User: The only cysteine in this target, a WGR domain-containing protein from a Caldilineaceae bacterium, sits on a helix among arginines. I have a nanobody design to go with it.

The target sequence is MNSYHFINHSDGHRAGRTYSVWMQPNLFGKWVVVRVHGGRSRAAVMIVTVVENREAGERLIRQICRMRALHGYDAQASHNLST

The starting nanobody is QVQLQESGGGLVQAGGSLRLSCAASGITISDNLVAWYRQTPGKQRERIAIIDSGGITNYVDSVKGRFTISRDDAKNTMYLQMNSLIPEDTAVYYCNLLVITSRGILQFWGRGTQVTVSS

In silico complex, binder last:
């Protein structure tokens, strides 16, 4: 399963904050979306959301990644293709 | 192959306006995020505006109220309307397409267009 990693390069109080999101099965075979807020402080915050199926988890991850990009986060695992 | 091509740059007097366009080919911009960046010599490229597939925008403070990002998904084109230009806006402007896939995040970049604002 792919993970998505972001770092905030904006100028201001959010600079250097990190965000990671991925999807994995839990011990009961349910899909979960795991979100980790980090950086700037030593305490990481983890949020786990159970989703109905794999497709619902993929949709949630896309929405999360969209919101991170809107809020000044740059993807760390991007692939660049020049024109 | 994917291509992003900027146009609309040039020389403009302070206080003037320019409209930049970025046409995409080889990939649809629908469902994806599009952004404008700018870069001055010796500095890192700075994202100045972004718009998602639903039309939600965000801007850096230095351009808020003066610049407007927009998209026309039917024409596969994104725009940057730049008003009340000041010499500090002088830069090469790049369009950017951000594609979130199940295998990772892809970014595509244009070649850039020069904007020069004279006093």
């Amino acid at each position: 399963m792919n993970s998505y990693h972001f770092i905030n390069h904006s100028d201001g109080h959010r600079a250097g904050r990190t965000y990671s999101v991925w999807m994995q099965p839990n011990l009961f075979g349910k899909w979960v979306v795991v979100r980790v807020h980090g950086g700037r402080s030593r305490a990481a915050v983890m949020i786990v959301t159970v989703v109905e199926n794999r497709e619902a988890g993929e949709r949630l991850i896309r929405q999360i990644c969209r919101m991170r990009a809107l809020h000044g986060y740059d993807a760390q695992a991007s692939h660049n293709l020049s024109t | 192959q994917v291509q992003l091509q900027e146009s609309g740059g040039g020389l403009v007097q302070a206080g003037g306006s320019l409209r930049l366009s970025c046409a995409a080919s080889g990939i649809t911009i629908s469902d994806n995020l599009v952004a404008w960046y700018r870069q001055t010599p010796g500095k890192q490229r700075e994202r100045i505006a972004i718009i998602d597939s639903g039309g939600i925008t965000n801007y850096v403070d230095s351009v808020k109220g003066r610049f407007t990002i927009s998209r026309d998904d039917a024409k596969n084109t994104m725009y940057l309307q730049m008003n009340s230009l000041i010499p500090e806006d002088t830069a090469v402007y790049y369009c950017n397409l951000l594609v979130i896939t199940s295998r990772g995040i892809l970014q595509f970049w244009g070649r850039g267009t020069q904007v020069t604002v004279s006093s």

What should I know before we mutate it?

Model: That cysteine is C65, and near it lie a strand bearing the target's Y4 and a loop running through its A75 and L81. Numbering is sequential along each chain, not an antibody scheme. All structures and binding changes here are computed predictions, not observations. The starting nanobody has no reliable placement on the target, and it serves as the current lead until a mutant outranks it.

User: What does S102→N do in CDR3?

Model: It is predicted to strengthen binding. The nanobody now settles into a pose, with the backbone of N102 hydrogen-bonding to the target's N2 and Y4. The asparagine also rests against target E58 and hydrogen-bonds to R62, so its longer amide plausibly helps link strand and helix. This mutant becomes the current lead.

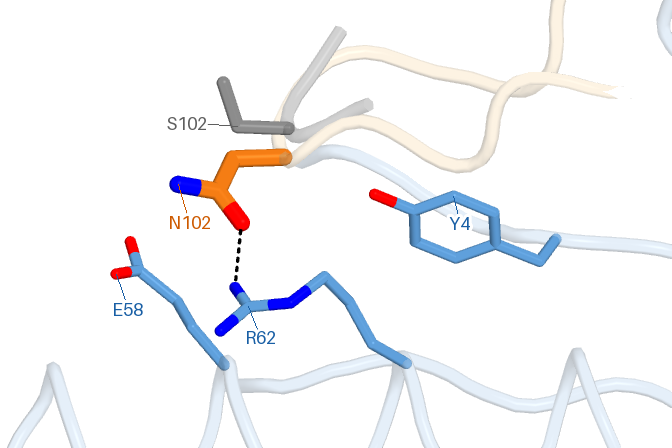
S102→N, with the old side chain gray, the new one orange, and target residues Y4, E58 and R62 blue. The close-ups each come from a single predicted structure, whose polar contacts are dashed; the discussion ignores those that don't recur across predictions.

User: And R103→S next door?

Model: Predicted binding is essentially unchanged, so the lead stays. Arginine only grazes the target's N2, Y4 and H79, and serine still grazes the first two, suggesting little is at stake in this pose. A new hydrogen bond from framework Y37 to target D74 brings no net gain.

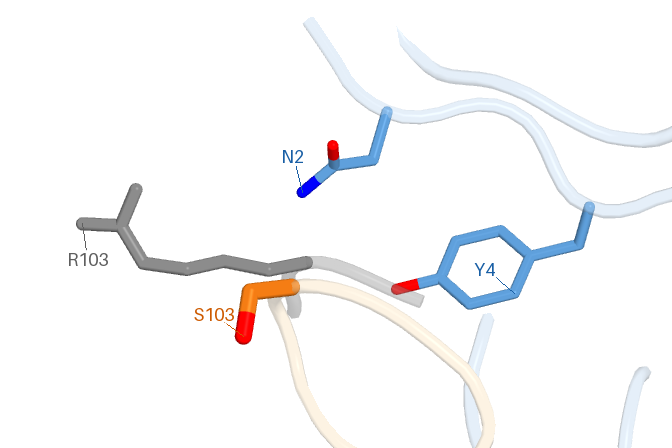
R103→S beside target N2 and Y4.

User: How about L106→D, also in CDR3?

Model: The calculation is indifferent, and R103 and L106 both remain in the lead. Leucine leans on the target's L81, while aspartate finds no lasting partner, so that hydrophobic contact seems dispensable here.

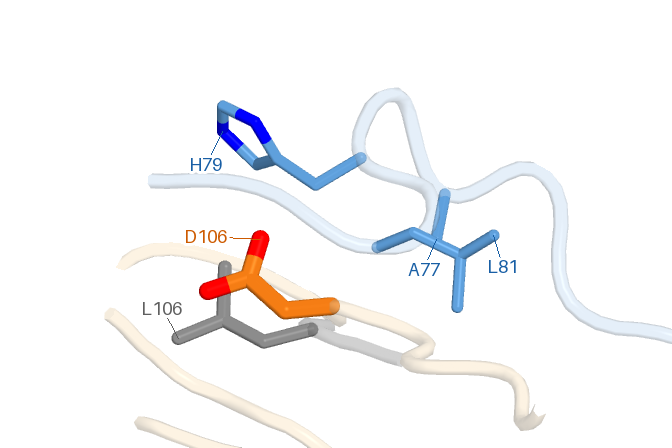
L106→D with target A77, H79 and L81.

User: What about L33→F + R103→P, in CDR1 and CDR3?

Model: The pair is predicted to diminish binding sharply. L33 normally lies against the target's R66 and L70, but the mutant has no dependable pose. The ring may crowd the helix, or proline may distort CDR3; their effects cannot be separated.

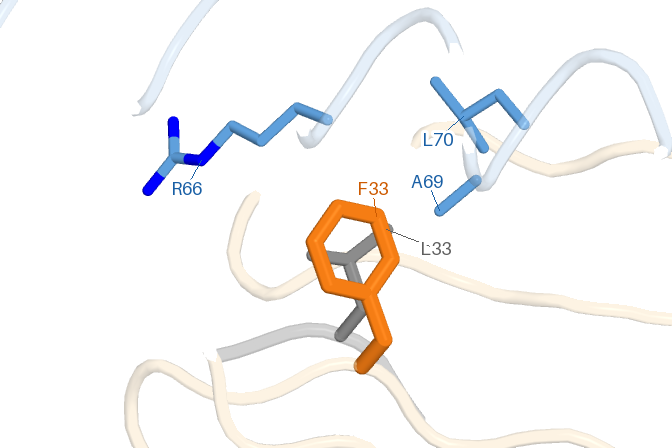
L33→F with target R66, A69 and L70.

User: Take D52→S + Q107→L, in CDR2 and CDR3.

Model: This is predicted to boost binding greatly, and both mutations enter the current lead. Serine keeps aspartate's contact with target L70, without putting a charge beside a leucine. L107 nestles against target A77, where glutamine merely brushed A75. Elsewhere, the nanobody's L98 meets target A75, its Y37 hydrogen-bonds to D74, and its R47 to the backbone of Y73. A better fit along this alanine-rich loop is a likely reason, though the credit belongs to the pair.

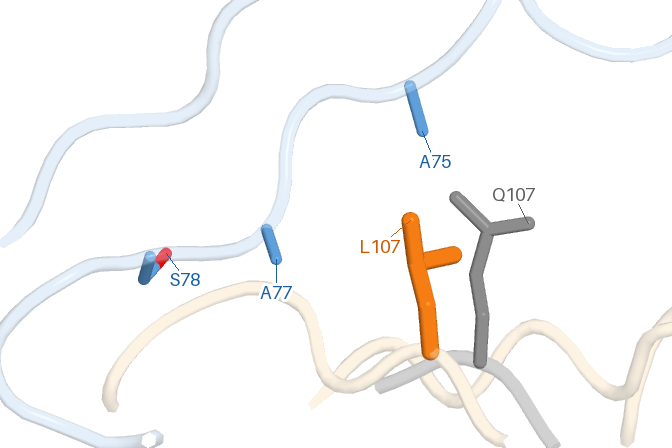
Q107→L with target A75, A77 and S78.

User: What happens with R103→Y + G104→K in CDR3?

Model: The calculation strongly disfavors it. In the current lead R103 rests on target L81; tyrosine gives that up and makes a backbone hydrogen bond to Y4. Lysine, like glycine, only skims the target. Although N102 gains a hydrogen bond to target E58, L98 leaves target A75 and L106 leaves L81. Losing glycine's flexibility may reshape the loop, but tyrosine could also be responsible.

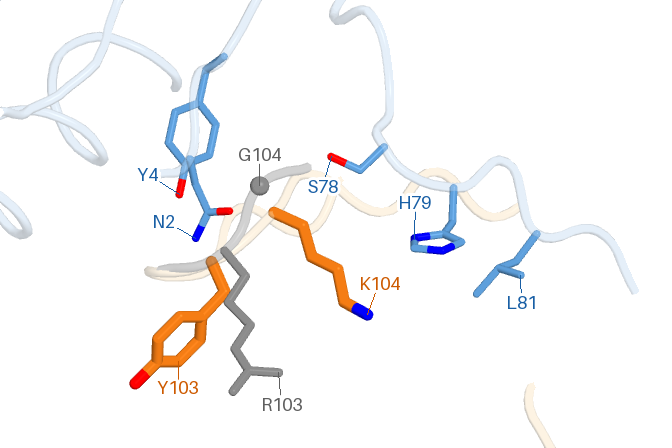
R103→Y + G104→K with target N2, Y4, S78, H79 and L81.

User: And R103→S + L107→Q?

Model: Binding is predicted to weaken greatly. Serine loses target L81, and glutamine trades contact with A77 for a backbone-to-backbone bond with L81. The nanobody's R47, L98 and I105 also lose links to target Y73, A75 and S78, respectively. Since R103→S was neutral earlier, losing the leucine is the likelier cause, though that test used a different lead.

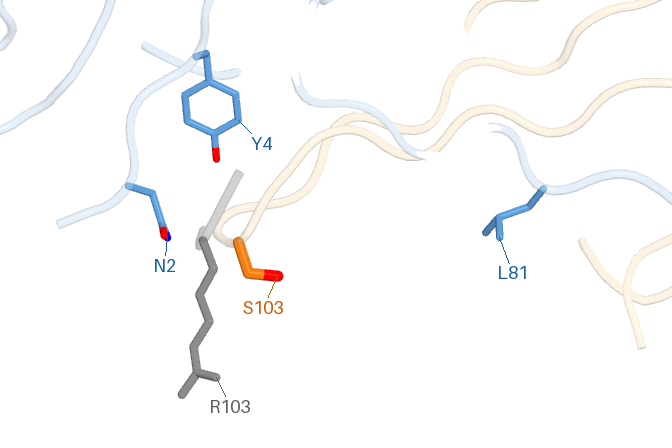
R103→S with target N2, Y4 and L81.

User: What does T101→W do in CDR3?

Model: It is predicted to diminish binding. The backbone hydrogen bond to target Y4 survives, and the nanobody's I100 gains contact with that tyrosine, but N102 loses both E58 and R62 on the target. The bulky indole probably nudges its neighbor off the helix.

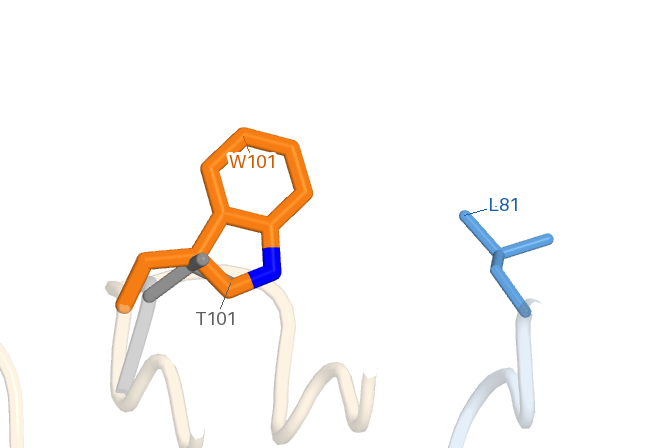
T101→W beside target L81.

User: How does N58→M + R103→N fare, in CDR2 and CDR3?

Model: It is disfavored by the calculation. The nanobody's N58 hydrogen-bonds to the backbone of target L70, whereas methionine can only lie against that residue. N103 swaps contact with target L81 for a hydrogen bond to N2. Either exchange could account for the cost.

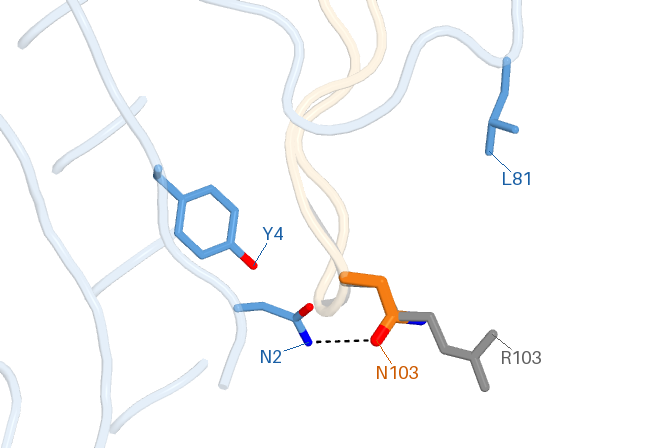
R103→N with target N2, Y4 and L81.

User: Consider L98→D + N102→L, both in CDR3.

Model: These are predicted to weaken binding severely, leaving no trustworthy pose. Aspartate puts a charge where leucine covered target A75, and L102 lacks the amide suited to the target's charged E58 and R62. Both look like chemical mismatches, but neither is tested alone.

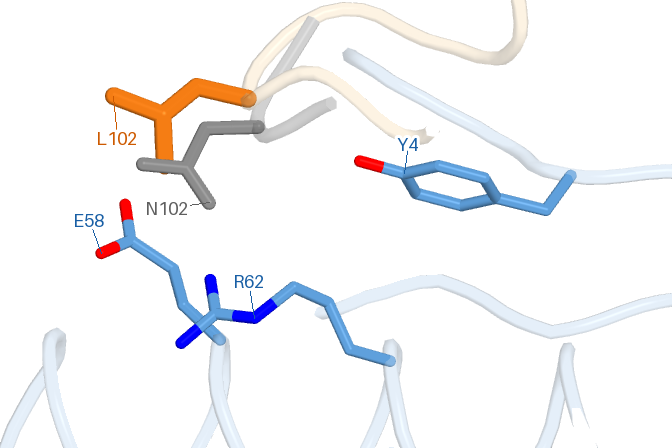
N102→L laid onto the earlier design's pose, with target Y4, E58 and R62.

User: What about S52→D + R103→S?

Model: The combination is predicted to diminish binding. D52 keeps target L70 and adds a salt bridge to R66, but the nanobody's I100 loses R66, and S103 loses L81. The aspartate may draw the arginine away from I100. Whatever the cause, a new salt bridge does not guarantee a better design.

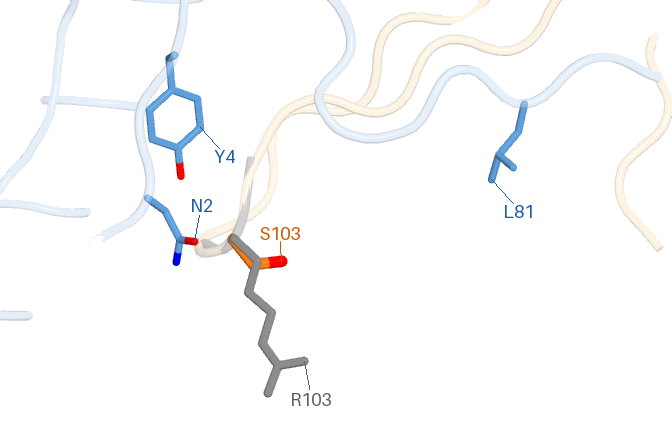
R103→S with target N2, Y4 and L81.

User: And N102→S + R103→S?

Model: The calculation disfavors this mutant. S102 retains the backbone bonds to target N2 and Y4 but reaches neither E58 nor R62, while S103 slips off L81. This fits the value of asparagine suggested by S102→N, although position 103 may contribute.

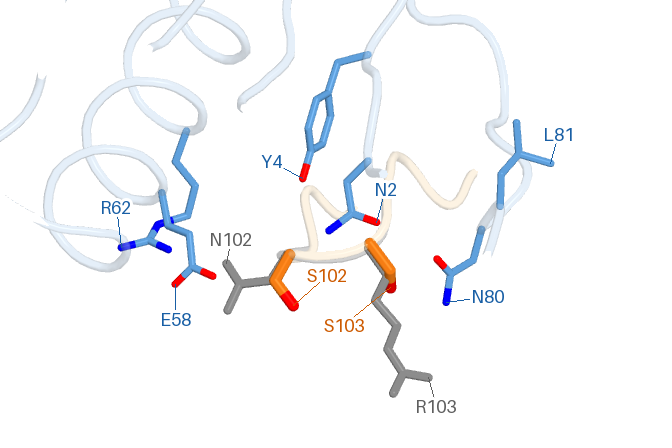
N102→S + R103→S with target N2, Y4, E58, R62, N80 and L81.

User: What of T28→S in CDR1?

Model: It makes no appreciable difference to predicted binding and is not kept. Neither residue has a persistent contact with the target, so the lost methyl group probably has nothing to act on.

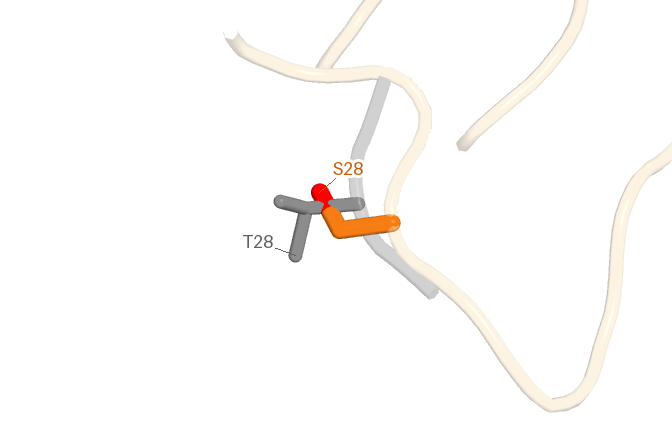
T28→S, with no target residue near enough to draw.

User: How about G104→F + L107→F in CDR3?

Model: A large loss of binding is predicted, and no convincing pose remains. Glycine only skimmed the target's Y4, S78 and L81, and leucine fitted against A77. Either ring may be too big for its place, or the loop may need glycine's freedom to turn.

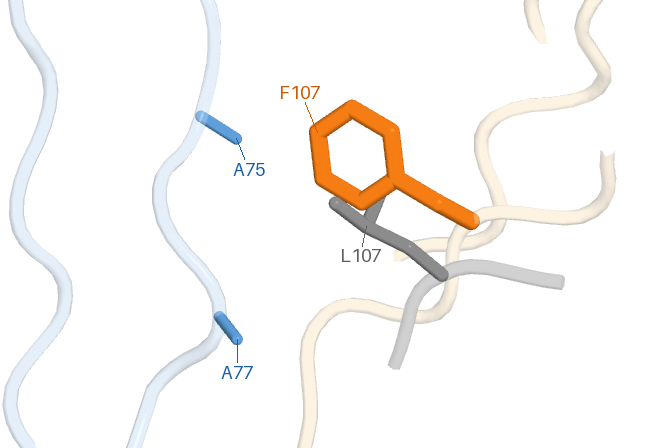
L107→F with target A75 and A77.

User: And T101→S + L106→Q in the same loop?

Model: This pair is predicted to strengthen binding, and both mutations join the current lead. Serine preserves the backbone bond to target Y4, and glutamine lies against L81 as leucine did. With the same partners before and after, the contacts do not explain the gain.

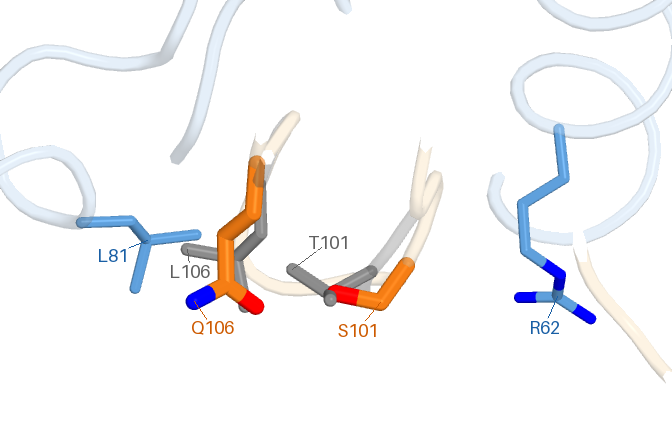
T101→S + L106→Q with target R62 and L81.

User: What does L33→I do in CDR1?

Model: Predicted binding holds about steady, and the lead keeps leucine. Isoleucine stays against target R66 but lets go of L70. The nanobody's CDR2 also covers that leucine, which may explain the tolerance.

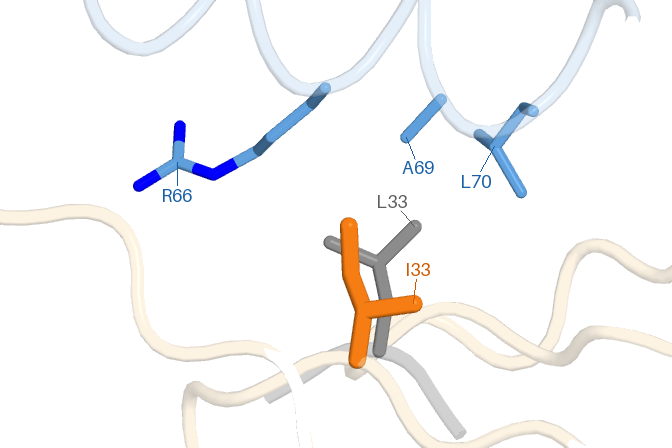
L33→I with target R66, A69 and L70.

User: What about I100→L + S101→N in CDR3?

Model: It is heavily disfavored by the calculation. I100 spans the target's R62, C65 and R66, whereas leucine misses R62. N101 keeps its backbone bond to target Y4, but N102 loses its own, along with contact with E58, and the nanobody's I105 leaves target A77. Altered branching at 100 or extra bulk at 101 may shift the whole loop.

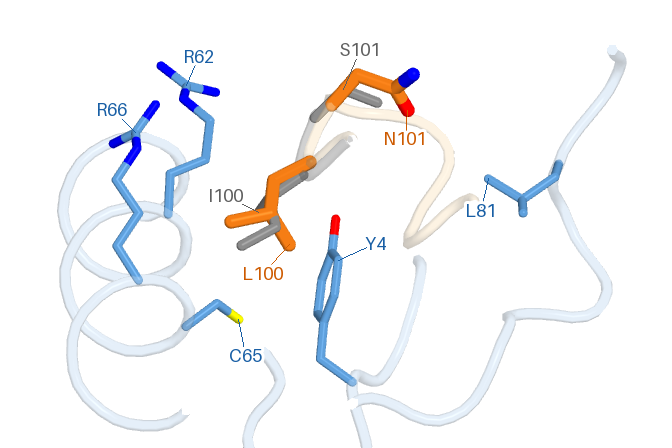
I100→L + S101→N with target Y4, R62, C65, R66 and L81.

User: And I100→V alone?

Model: It is predicted to weaken binding greatly. Valine still meets target R62 and C65, but a backbone hydrogen bond replaces the snug contact with R66, and framework R47 loses its bond to target Y73. Isoleucine's one extra carbon apparently helps fill the space between the cysteine and the arginines' nonpolar stems.

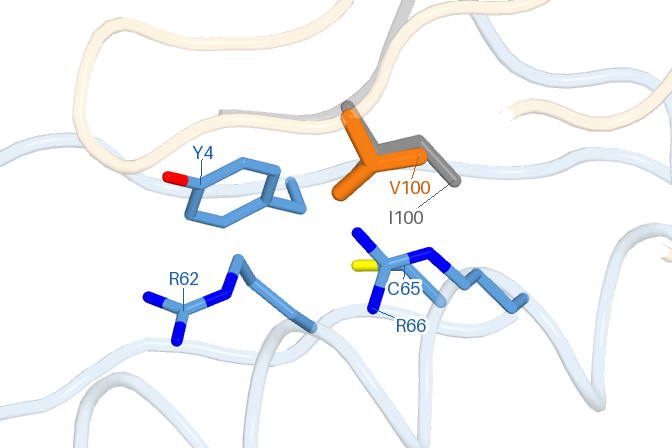
I100→V with target Y4, R62, C65 and R66.

User: What happens with I100→W + L107→W?

Model: The mutant is predicted to diminish binding drastically and has no reliable pose. In the lead, I100 sits over target C65, and L107 against A75 and A77. Tryptophan may overfill either spot, though the pair cannot show which.

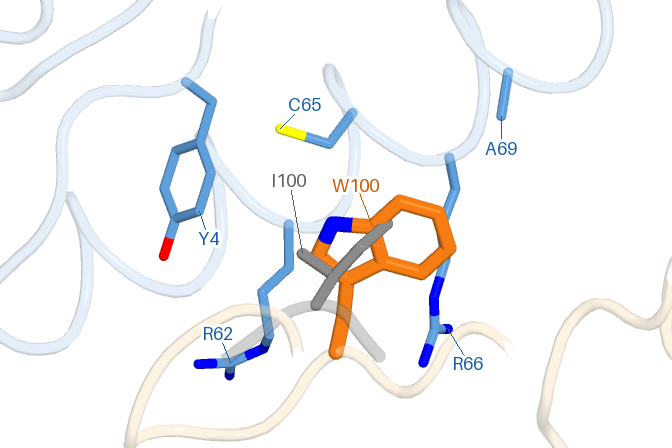
I100→W with target Y4, R62, C65, R66 and A69.

User: Which design comes out best overall?

Model: The one carrying D52→S + T101→S + S102→N + L106→Q + Q107→L. It is predicted to bind far better than the start, with moderate confidence in the modelled interface.

Its sequence is QVQLQESGGGLVQAGGSLRLSCAASGITISDNLVAWYRQTPGKQRERIAIISSGGITNYVDSVKGRFTISRDDAKNTMYLQMNSLIPEDTAVYYCNLLVISNRGIQLFWGRGTQVTVSS

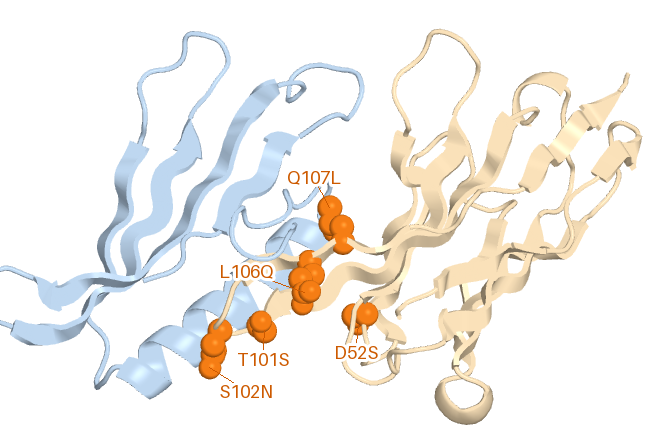
The final complex, with the target pale blue, the nanobody pale orange, and side chains that differ from the start as orange spheres.

User: So what does this target want from a binder?

Model: The predictions favor a closely fitted CDR3. They want isoleucine at 100 over the target's R62, C65 and R66, a small residue at 101, and asparagine at 102 reaching target E58 and R62. The backbone of binder residues 101 to 103 bonds to target N2 and Y4.

Along the target's loop, they favor aliphatic side chains: L98 on A75, L107 on A75 and A77, and I105, which also reaches target Y4 and F6 and bonds to S78. The binder's L33, I50, S52 and I56 surround target L70, while its Y37, R47 and N58 hydrogen-bond to target D74 and nearby backbone. Of these supporting residues, Y37, R47, I50, I56 and I105 are never mutated, so their roles rest on contacts alone.

Binder positions 28 and 106 look tolerant. The clearest things to avoid are shortening I100 to valine and putting tryptophan at 101. On evidence from paired mutations, the predictions also discourage replacing G104, aromatic rings at 33, 100 or 107, and aspartate at 52 or 98.